The target is aminodeoxychorismate lyase from Sordariomycetes, an enzyme of folate biosynthesis. The site is built largely from loops, with a proline-rich stretch, exposed hydrophobic side chains and several arginines.

Target sequence: MATTTEAPLLLFTTLRYDPLLLPGFVSPTESSPFAPLYMLPYHRDRILRAATHFKWPAVVSLLSGDSGLETLSSFIFSSLSDEQRSHPNRIRVTVSEKGELGITISPAPQVPSTANFFPNSLPQPGTNIPSLCLMGTSTPFEVLVDTQRSKKSAYTHFKTTKRQIYDEARKRHGIALTDRKEVLIVSEDGEVMEGSIATPYFWRDGRWVTPPVGEGEGETEGDWGSGGNAGTTRRWALERGIAVEQVVRANSLVDEEECWLSNGGRGFYFGKVKLG

Starting minibinder, 73 residues: NEALESAKKLVEIASSKSYFRAYMMELAKAMKLDEDEVRDLVDKYSNSEVVEILYDKYGEKVLNGMDGLYDIQ

Here is the predicted structure of the unmutated complex.
């Protein structure tokens, strides 16, 4: 087979840096020695699970254990300028098969409070939802459902730079980079996998549910639940019983139903399904 | 407009001009705006005035873009 010029696959994670995550602004039980980094240990674990699957021993060696977590933390903090440390940032960390760390640091909007980074629960449908972002609106994210089915793969289950499925879904629905819209990715089996940039949560059977992603030892896409990524805030929510795993069929979605979304940059935020 | 007034208030709280400049430059790139024009506005006006001027020119997309920078790769 001829050699290609394709860019090498990288593993990555995107997380919020925010001085508001320091002790005194969040509860003591949510404190982290890695504040102001949002959920850093979960981000390390997510990269490590992907590296294990792809058989990248340099990355596994680099990021394993407490020393690996300290390596990642030190890399991020040493990359921030004094000015950047005083304000919120979006941080994207990449790692190559050889264990080479990369970073992109971009300013993120300040928020009026940290209420949605570590919620005790998600409001039930029909609850008056206060605005949690002052930059744009209290309007919920519009949550669309992709019109094409997508195959489950290592590239939907693990967070890598091979993101064509997500990019194409957003393009299909005309979602500009700065829109307040999400599109749900649907498996060939008709199950919601995840959003293009976030984990979704739906109200079913008197509780918030999120599509299962599987944690098994399987070697095929069938072992990855509905096929989505085991997101960091998703893991956090599951560990605290805020949500449980349950298959969500795309055809069970109802226009205007309330839902929630989460990711490592925004925390937890409100959405509404838009069909048609 | 409540959303506009909220955004103006928040950018005044953010206050560092260098931070606001970096933030507006990322917005200009994401929205494919004229970066030199945005830079000139940031250099000439207060943070809240810049937001209002851009809102007057581009509408609610400015506020949505500012909010959406959390999620862009």
């Amino acid at each position: 087979m001829a050699t290609t010029t394709e860019a090498p696959l990288l593993l990555f994670t995107t997380l919020r840096y925010d001085p508001l995550l320091l002790p005194g602004f969040v509860s003591p039980t949510e404190s982290s020695p890695f504040a102001p980094l949002y959920m850093l240990p979960y981000h390390r674990d997510r990269i490590l699970r992907a590296a294990t699957h792809f058989k990248w021993p340099a990355v596994v060696s680099l990021l394993s254990g407490d020393s690996g977590l300290e390596t990642l933390s030190s890399f991020i903090f040493s990359s921030l300028s004094d000015e950047q440390r005083s304000h919120p940032n979006r941080i994207r960390v990449t790692v190559s098969e050889k264990g080479e760390l990369g970073i992109t640091i971009s300013p993120a909007p300040q928020v009026p409070s940290t209420a949605n980074f570590f919620p005790n629960s998600l409001p039930q449908p029909g609850t008056n939802i206060p605005s949690l972002c002052l930059m744009g609106t209290s309007t919920p994210f519009e949550v669309l459902v992709d019109t094409q089915r997508s195959k489950k793969s290592a590239y939907t289950h693990f967070k890598t730079t091979k993101r064509q499925i997500y990019d194409e879904a957003r393009k299909r629905h005309g979602i500009a980079l700065t829109d307040r819209k999400e599109v749900l990715i649907v498996s060939e089996d008709g199950e919601v996998m995840e959003g293009s940039i976030a984990t979704p949560y739906f109200w079913r059977d008197g509780r918030w549910v999120t599509p299962p992603v599987g944690e098994g030892e399987g070697e095929t896409e069938g072992d990855w639940g509905s096929g989505g990524n085991a997101g960091t805030t998703r893991r956090w929510a599951l560990e605290r019983g805020i949500a449980v795993e349950q298959v969500v069929r795309a055809n069970s979605l109802v226009d205007e139903e309330e839902c929630w979304l989460s990711n490592g940059g925004r925390g937890f935020y409100f959405g509404k399904v838009k069909l048609g | 407009n409540e959303a506009l007034e909220s955004a103006k208030k928040l950018v005044e709280i953010a206050s560092s001009k260098s931070y606001f400049r970096a933030y507006m430059m990322e917005l200009a790139k994401a929205m494919k705006l004229d970066e030199d024009e945005v830079r000139d506005l940031v250099d000439k006006y207060s943070n809240s005035e810049v937001v209002e001027i851009l809102y007057d020119k581009y509408g609610e997309k400015v506020l949505n873009g500012m909010d959406g920078l959390y999620d862009i790769q």

Every structure and outcome here is computed, and none has been measured. Residues numbered above 73 are the target's, and lower numbers are the binder's unless marked otherwise.

At the start, Leu10 in helix 1 rests on Met135, while Tyr19 and Tyr23 in helix 2 lie along Pro107 to Pro109. Asp67 in helix 5 and Asp71 in the tail both pair with Arg266. Each mutant is made from the best design so far, the incumbent, and compared with it.

## Mutant 1

With serine in place of Gly68, the binder is predicted to bind as before. This helix 5 glycine only grazes Leu177 and Arg266. Serine adds a hydrogen bond to the Thr178 backbone, but Leu69 loses its backbone bond to Arg90, so gains and losses may cancel. Glycine stays.

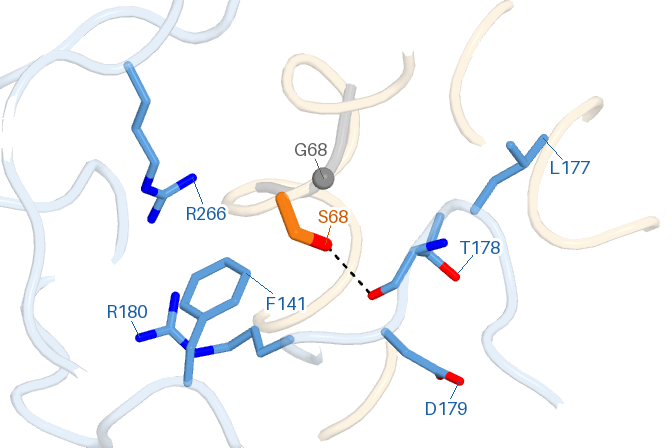
Serine (orange) in place of Gly68 (gray), with target residues including Leu177, Thr178 and Arg266 in blue. Only one of the repeated predictions is pictured each time, with dashes for its possible hydrogen bonds; the description keeps to bonds found in a majority of the models.

## Mutant 2

As long as it carries alanine in place of Val11, tyrosine in place of Gly65 and glutamate in place of Asp71, the binder is expected to fall far short of the incumbent. No reliable pose emerges. Asp71 bonds to Asn263 and Arg266, and a longer acid may fit poorly there, though either other change could be responsible.

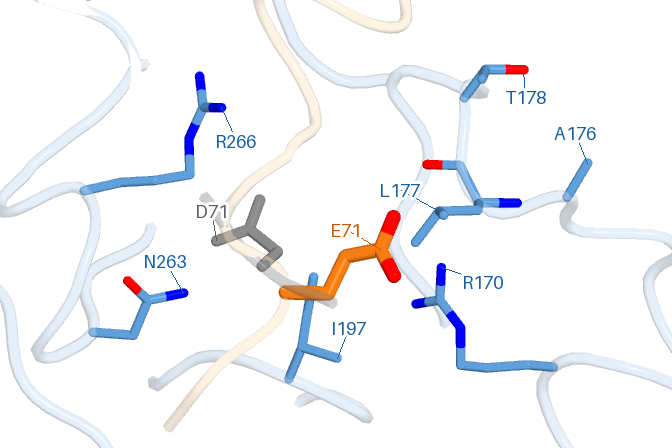
Glutamate in place of Asp71, near Ile197, Asn263 and Arg266.

## Mutant 3

With leucine in place of Ala30, predicted binding is stronger than the incumbent's. From helix 2, alanine scarcely reaches Leu177, whereas leucine lies against both Leu177 and Thr178, presumably burying more nonpolar surface. The change is carried forward.

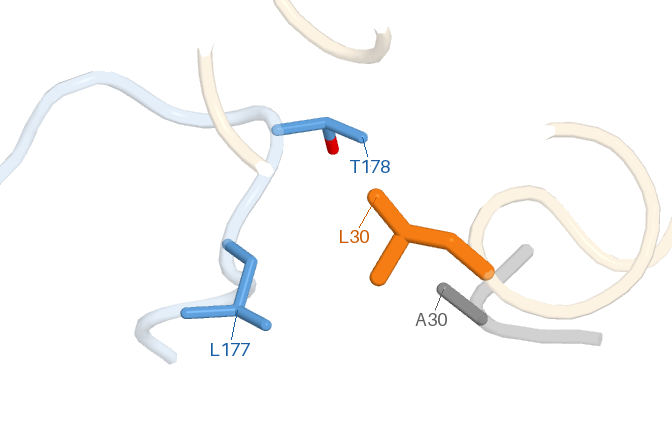
Leucine in place of Ala30, beside Leu177 and Thr178.

## Mutant 4

When glycine is modeled in place of Ile72, the complex is destabilized. This tail residue trades packing against Arg90 for a backbone hydrogen bond to it, apparently a poor exchange in this particular incumbent. Isoleucine stays.

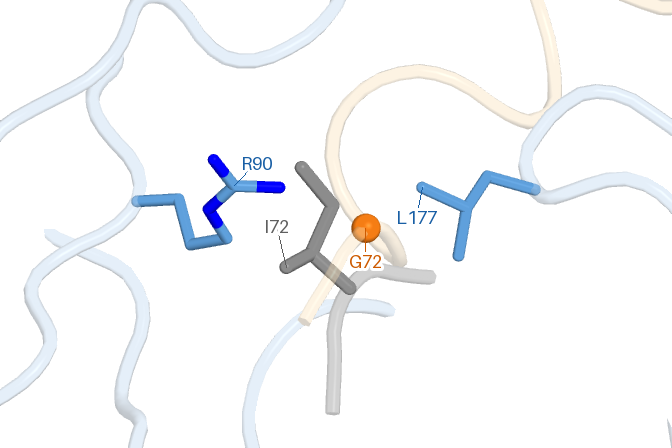
Glycine in place of Ile72, with Arg90 and Leu177.

## Mutant 5

After valine goes in place of Met31 and serine in place of Gly59, the binder is predicted to bind more tightly. Neither site shows why: residue 31 only brushes Thr178 either way, and loop residue 59 makes no lasting contact. Elsewhere, Ala22 settles on Pro107, Asp67 packs against Arg180 and Tyr70 bonds to the Gln110 backbone, suggesting an indirect effect. Both changes are kept.

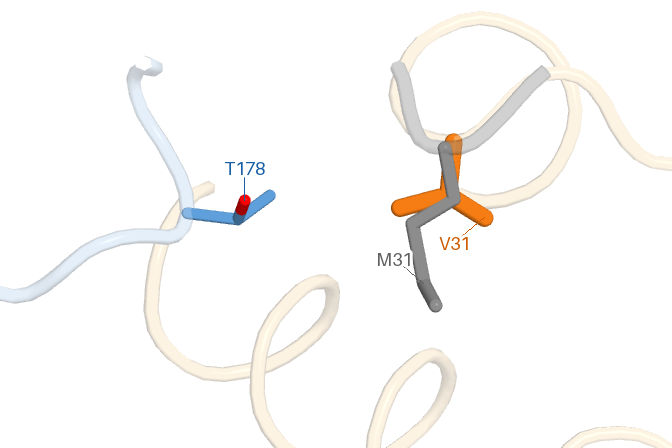
Valine in place of Met31, near Thr178.

## Mutant 6

Carrying valine in place of Tyr19 and glutamate in place of Gln73, the binder is expected to trail the incumbent badly. It can no longer be placed with confidence. Tyr19 fits against His87, Pro88 and Pro107 and bonds to the backbone of Ala108 and Gln110, which a short valine could hardly reproduce. The terminal change, at a contact with Leu177, may also contribute.

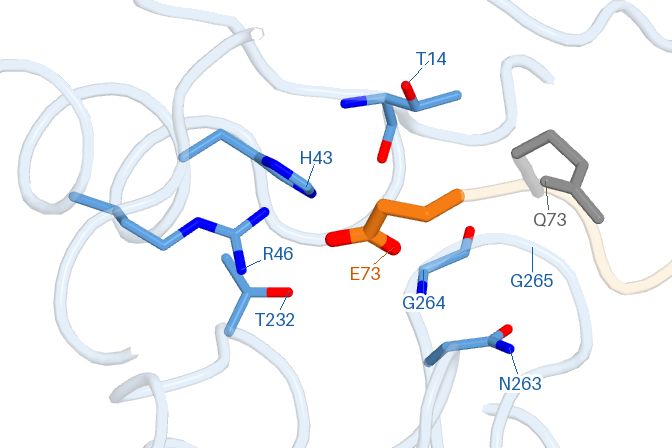
Glutamate in place of Gln73, laid onto the incumbent's pose near Asn263, Gly264 and Gly265.

## Mutant 7

With glycine in place of Ala14, leucine in place of Tyr23 and glycine in place of Ser59, computed binding is stronger. Tyr23 rests only on Pro109, while leucine spans Pro107, Ala108 and Pro109, plausibly a closer match to that nonpolar stretch. In the loop after helix 1, Gly14 and Ile13 gain backbone hydrogen bonds to Gln110. Residue 59, back to its original identity, stays off the interface. The credit cannot be divided, and all three changes go forward.

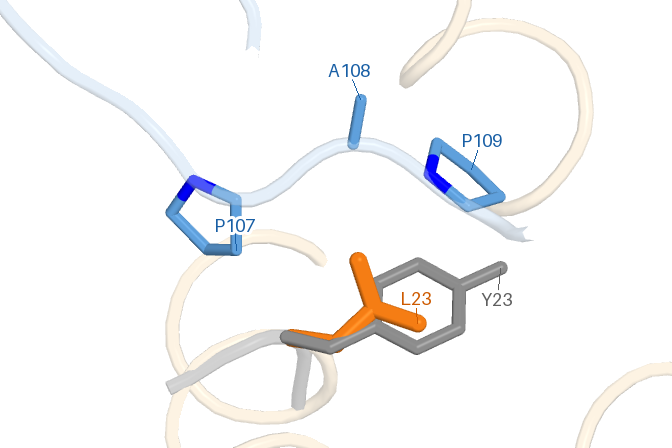
Leucine in place of Tyr23, along Pro107, Ala108 and Pro109.

## Mutant 8

When glycine in place of Ile72 is modeled again, on the newer incumbent, the complex is essentially unaffected. By now isoleucine touches the target's Thr14, Arg90, Gly264 and Gly265, and glycine gives up nearly all of that. The contacts do not explain why the loss is tolerated this time. The incumbent stands.

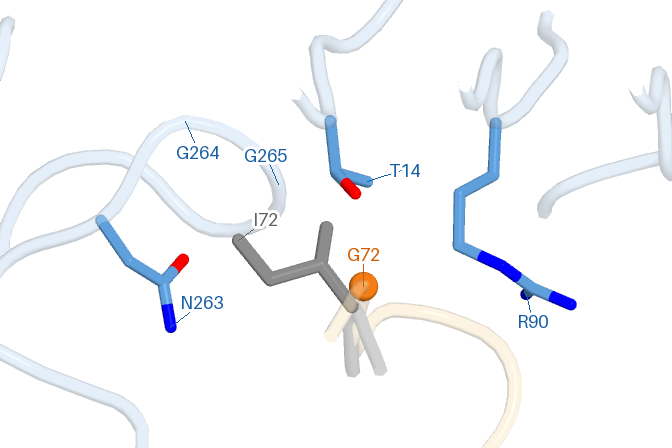
Glycine in place of Ile72, with the target's Thr14, Arg90, Gly264 and Gly265.

## Mutant 9

After glutamate goes in place of Tyr19, tyrosine in place of Leu23 and serine in place of Leu30, the binder is predicted to bind far more loosely. Its position on the target becomes uncertain. Three packing residues of helix 2 change together, and the charged or small polar replacements probably suit the target's prolines and Leu177 poorly.

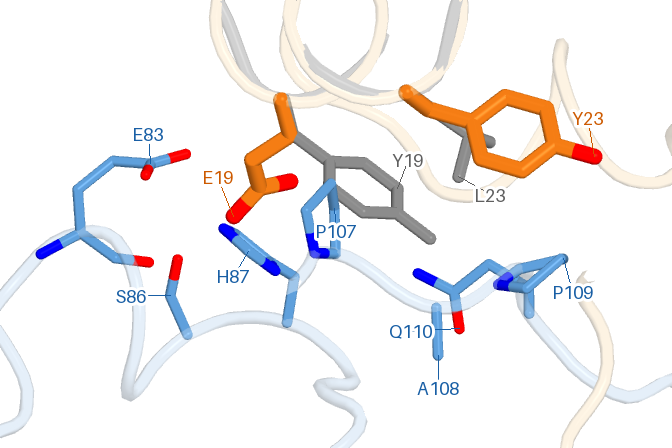
Glutamate in place of Tyr19 and tyrosine in place of Leu23, laid onto the incumbent's pose near His87 and Pro107 to Gln110.

## Mutant 10

As long as it has phenylalanine in place of Gly68 and tryptophan in place of Ile72, the binder is expected to underperform by a wide margin. Phe68 reaches Leu177 and Thr178, but Trp72 loses Gly264 and Gly265, and Asp67 stops packing against Arg180. Two large rings may be more than this region can seat.

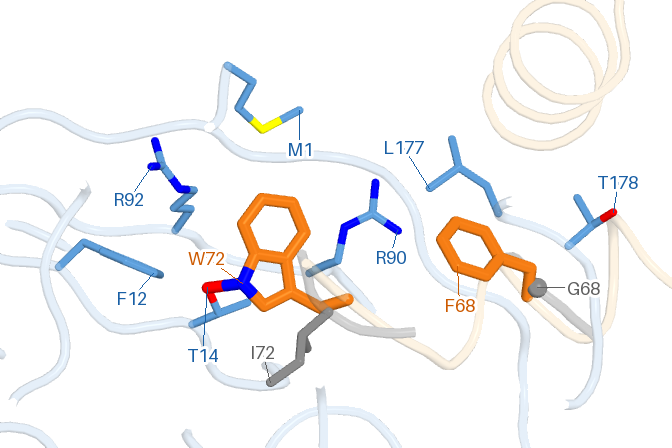
Tryptophan in place of Ile72 and phenylalanine in place of Gly68, with the target's Thr14, Arg90, Leu177 and Thr178.

## Mutant 11

With alanine in place of Ser6, predicted binding is about the same. Either residue merely skims Met135 and Gly136 from helix 1, so the hydroxyl seems dispensable. The change is not adopted.

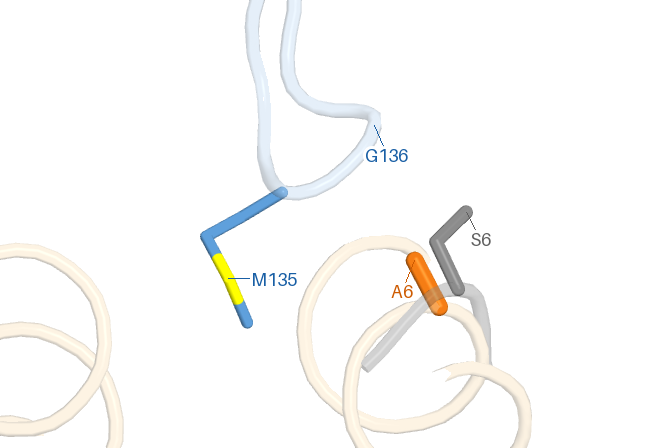
Alanine in place of Ser6, near Met135 and Gly136.

## Mutant 12

When threonine is modeled in place of Ser16, the complex is about as stable as before. A glancing loop contact with Glu83 becomes a hydrogen bond, perhaps worth little where water can compete. Serine stays.

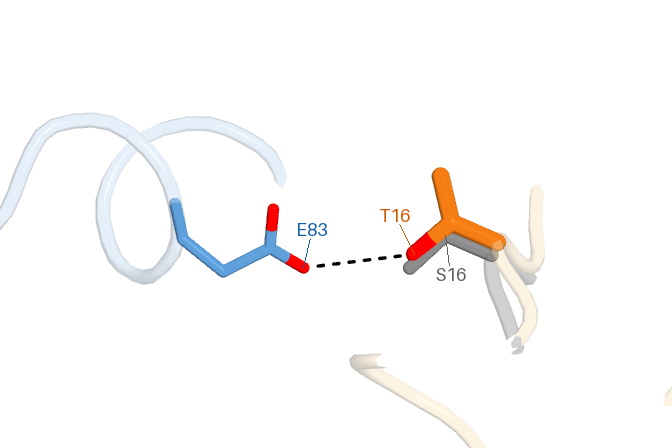
Threonine in place of Ser16, beside Glu83.

## Mutant 13

After phenylalanine goes in place of Leu10 and isoleucine in place of Leu23, the binder is predicted to hold much more loosely. Phe10 keeps Val111 and Pro112 but exchanges Met135 for Gln110 and Leu134, and Ile13 loses its bond to Gln110. Ile23 touches the same residues as leucine. The ring may disturb the neighboring loop, although isoleucine's branching could also strain helix 2.

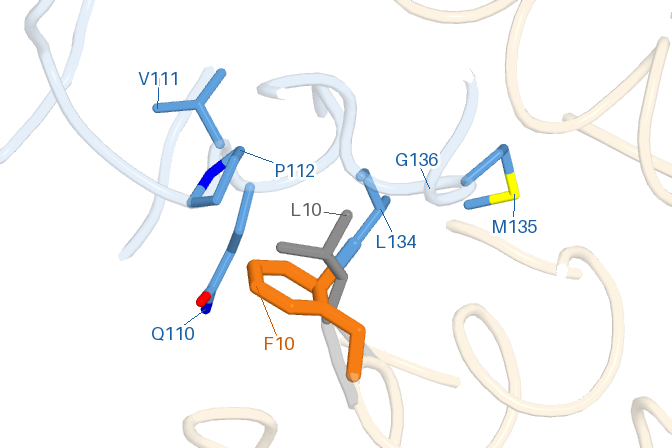
Phenylalanine in place of Leu10, among Gln110, Val111, Pro112, Leu134 and Met135.

## Mutant 14

Carrying glutamate in place of Leu10, phenylalanine in place of Tyr19 and histidine in place of Asp67, the binder is expected to lag far behind the incumbent. There is no trustworthy pose to inspect, but each change is suspect. One brings charge to a hydrophobic patch, one removes a hydrogen-bonding hydroxyl, and one takes the acid away from Arg180 and Arg266.

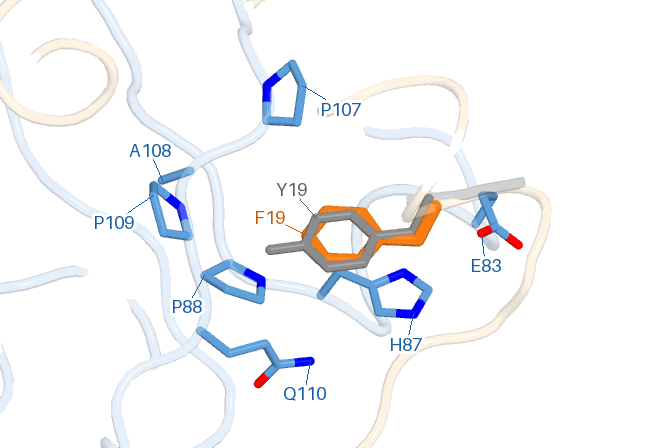
Phenylalanine in place of Tyr19, with His87, Pro88 and Pro107 to Gln110.

## Mutant 15

With arginine in place of Glu2, lysine in place of Ala22 and tryptophan in place of Glu26, computed binding is much weaker. Arg2 hardly meets the target, Lys22 leaves Pro107 for a salt bridge with Glu83, and Trp26 adds Ser106 to its Pro107 contact. Meanwhile Tyr19 loses its hold on Gln110, and Asn64 leaves Thr178. The added bulk may shift helix 2.

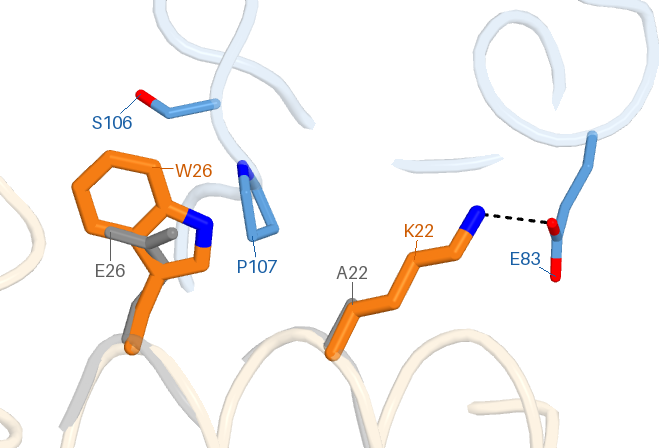
Tryptophan in place of Glu26 and lysine in place of Ala22, with Glu83, Ser106 and Pro107.

## Mutant 16

When methionine is modeled in place of Ala3, threonine in place of Gly14 and tryptophan in place of Asp67, the complex is strongly destabilized. Residue 3 remains peripheral, and the binder's residue 14 loses its backbone bond to Gln110. Trp67 spreads onto Leu134, Met135 and Thr137 but forfeits the salt bridges to Arg180 and Arg266, a likely part of the cost.

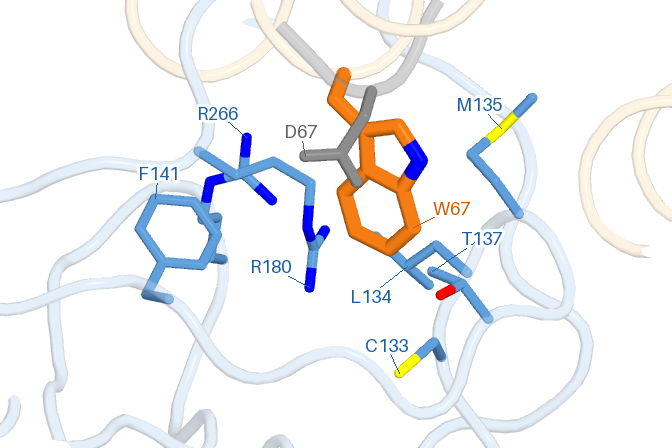
Tryptophan in place of Asp67, with Leu134, Met135, Thr137, Arg180 and Arg266.

## Mutant 17

After threonine goes in place of Tyr70 and tryptophan in place of Asp71, the binder is predicted to bind more loosely. Thr70 retains Leu134 and Arg266 but loses Pro109, Met135 and the bond to Gln110. Trp71 lies against Ile197 and Arg266 without the salt bridge. Lost reach and lost charge are both plausible causes.

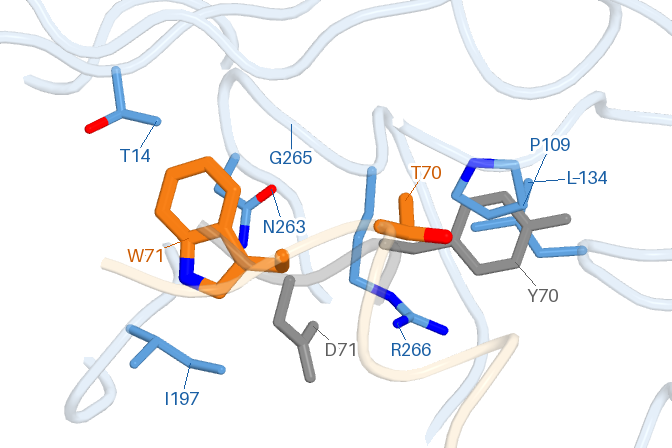
Threonine in place of Tyr70 and tryptophan in place of Asp71, with Pro109, Leu134, Ile197 and Arg266.

## What the target wants

The best design is mutant 7: NEALESAKKLVEIGSSKSYFRALMMELAKLVKLDEDEVRDLVDKYSNSEVVEILYDKYGEKVLNGMDGLYDIQ

It has glycine in place of Ala14, leucine in place of both Tyr23 and Ala30, and valine in place of Met31. Its interface is modeled with confidence, and it is predicted to bind far better than the start.

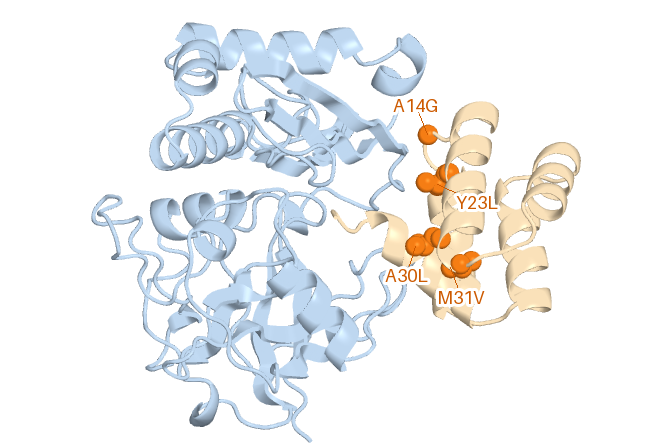
The final complex, with the target pale blue, the binder pale orange and side chains that differ from the start as orange spheres.

The predictions favor moderately sized hydrophobic residues on the nonpolar patches. The clearest case is leucine at binder position 30, against Leu177 and Thr178. The other preferences are inferred from combined changes: leucine at 23 along Pro107 to Pro109, leucine at 10 against Val111, Pro112 and Met135, and glycine at 14 beside Gln110. Tyrosines at 19 and 70 supply both packing and hydrogen bonds to the target's backbone, while aspartates at 67 and 71 answer the arginines. Isoleucine at 72 is a reasonable choice, though its value depends on the surrounding design.

The predictions disfavor mutants that put charge on the hydrophobic contacts, give up those tyrosines or aspartates, or bring large aromatic rings to positions 10, 26, 68 and 72. Extra hydrogen bonds at 16 and 68 bring no computed gain.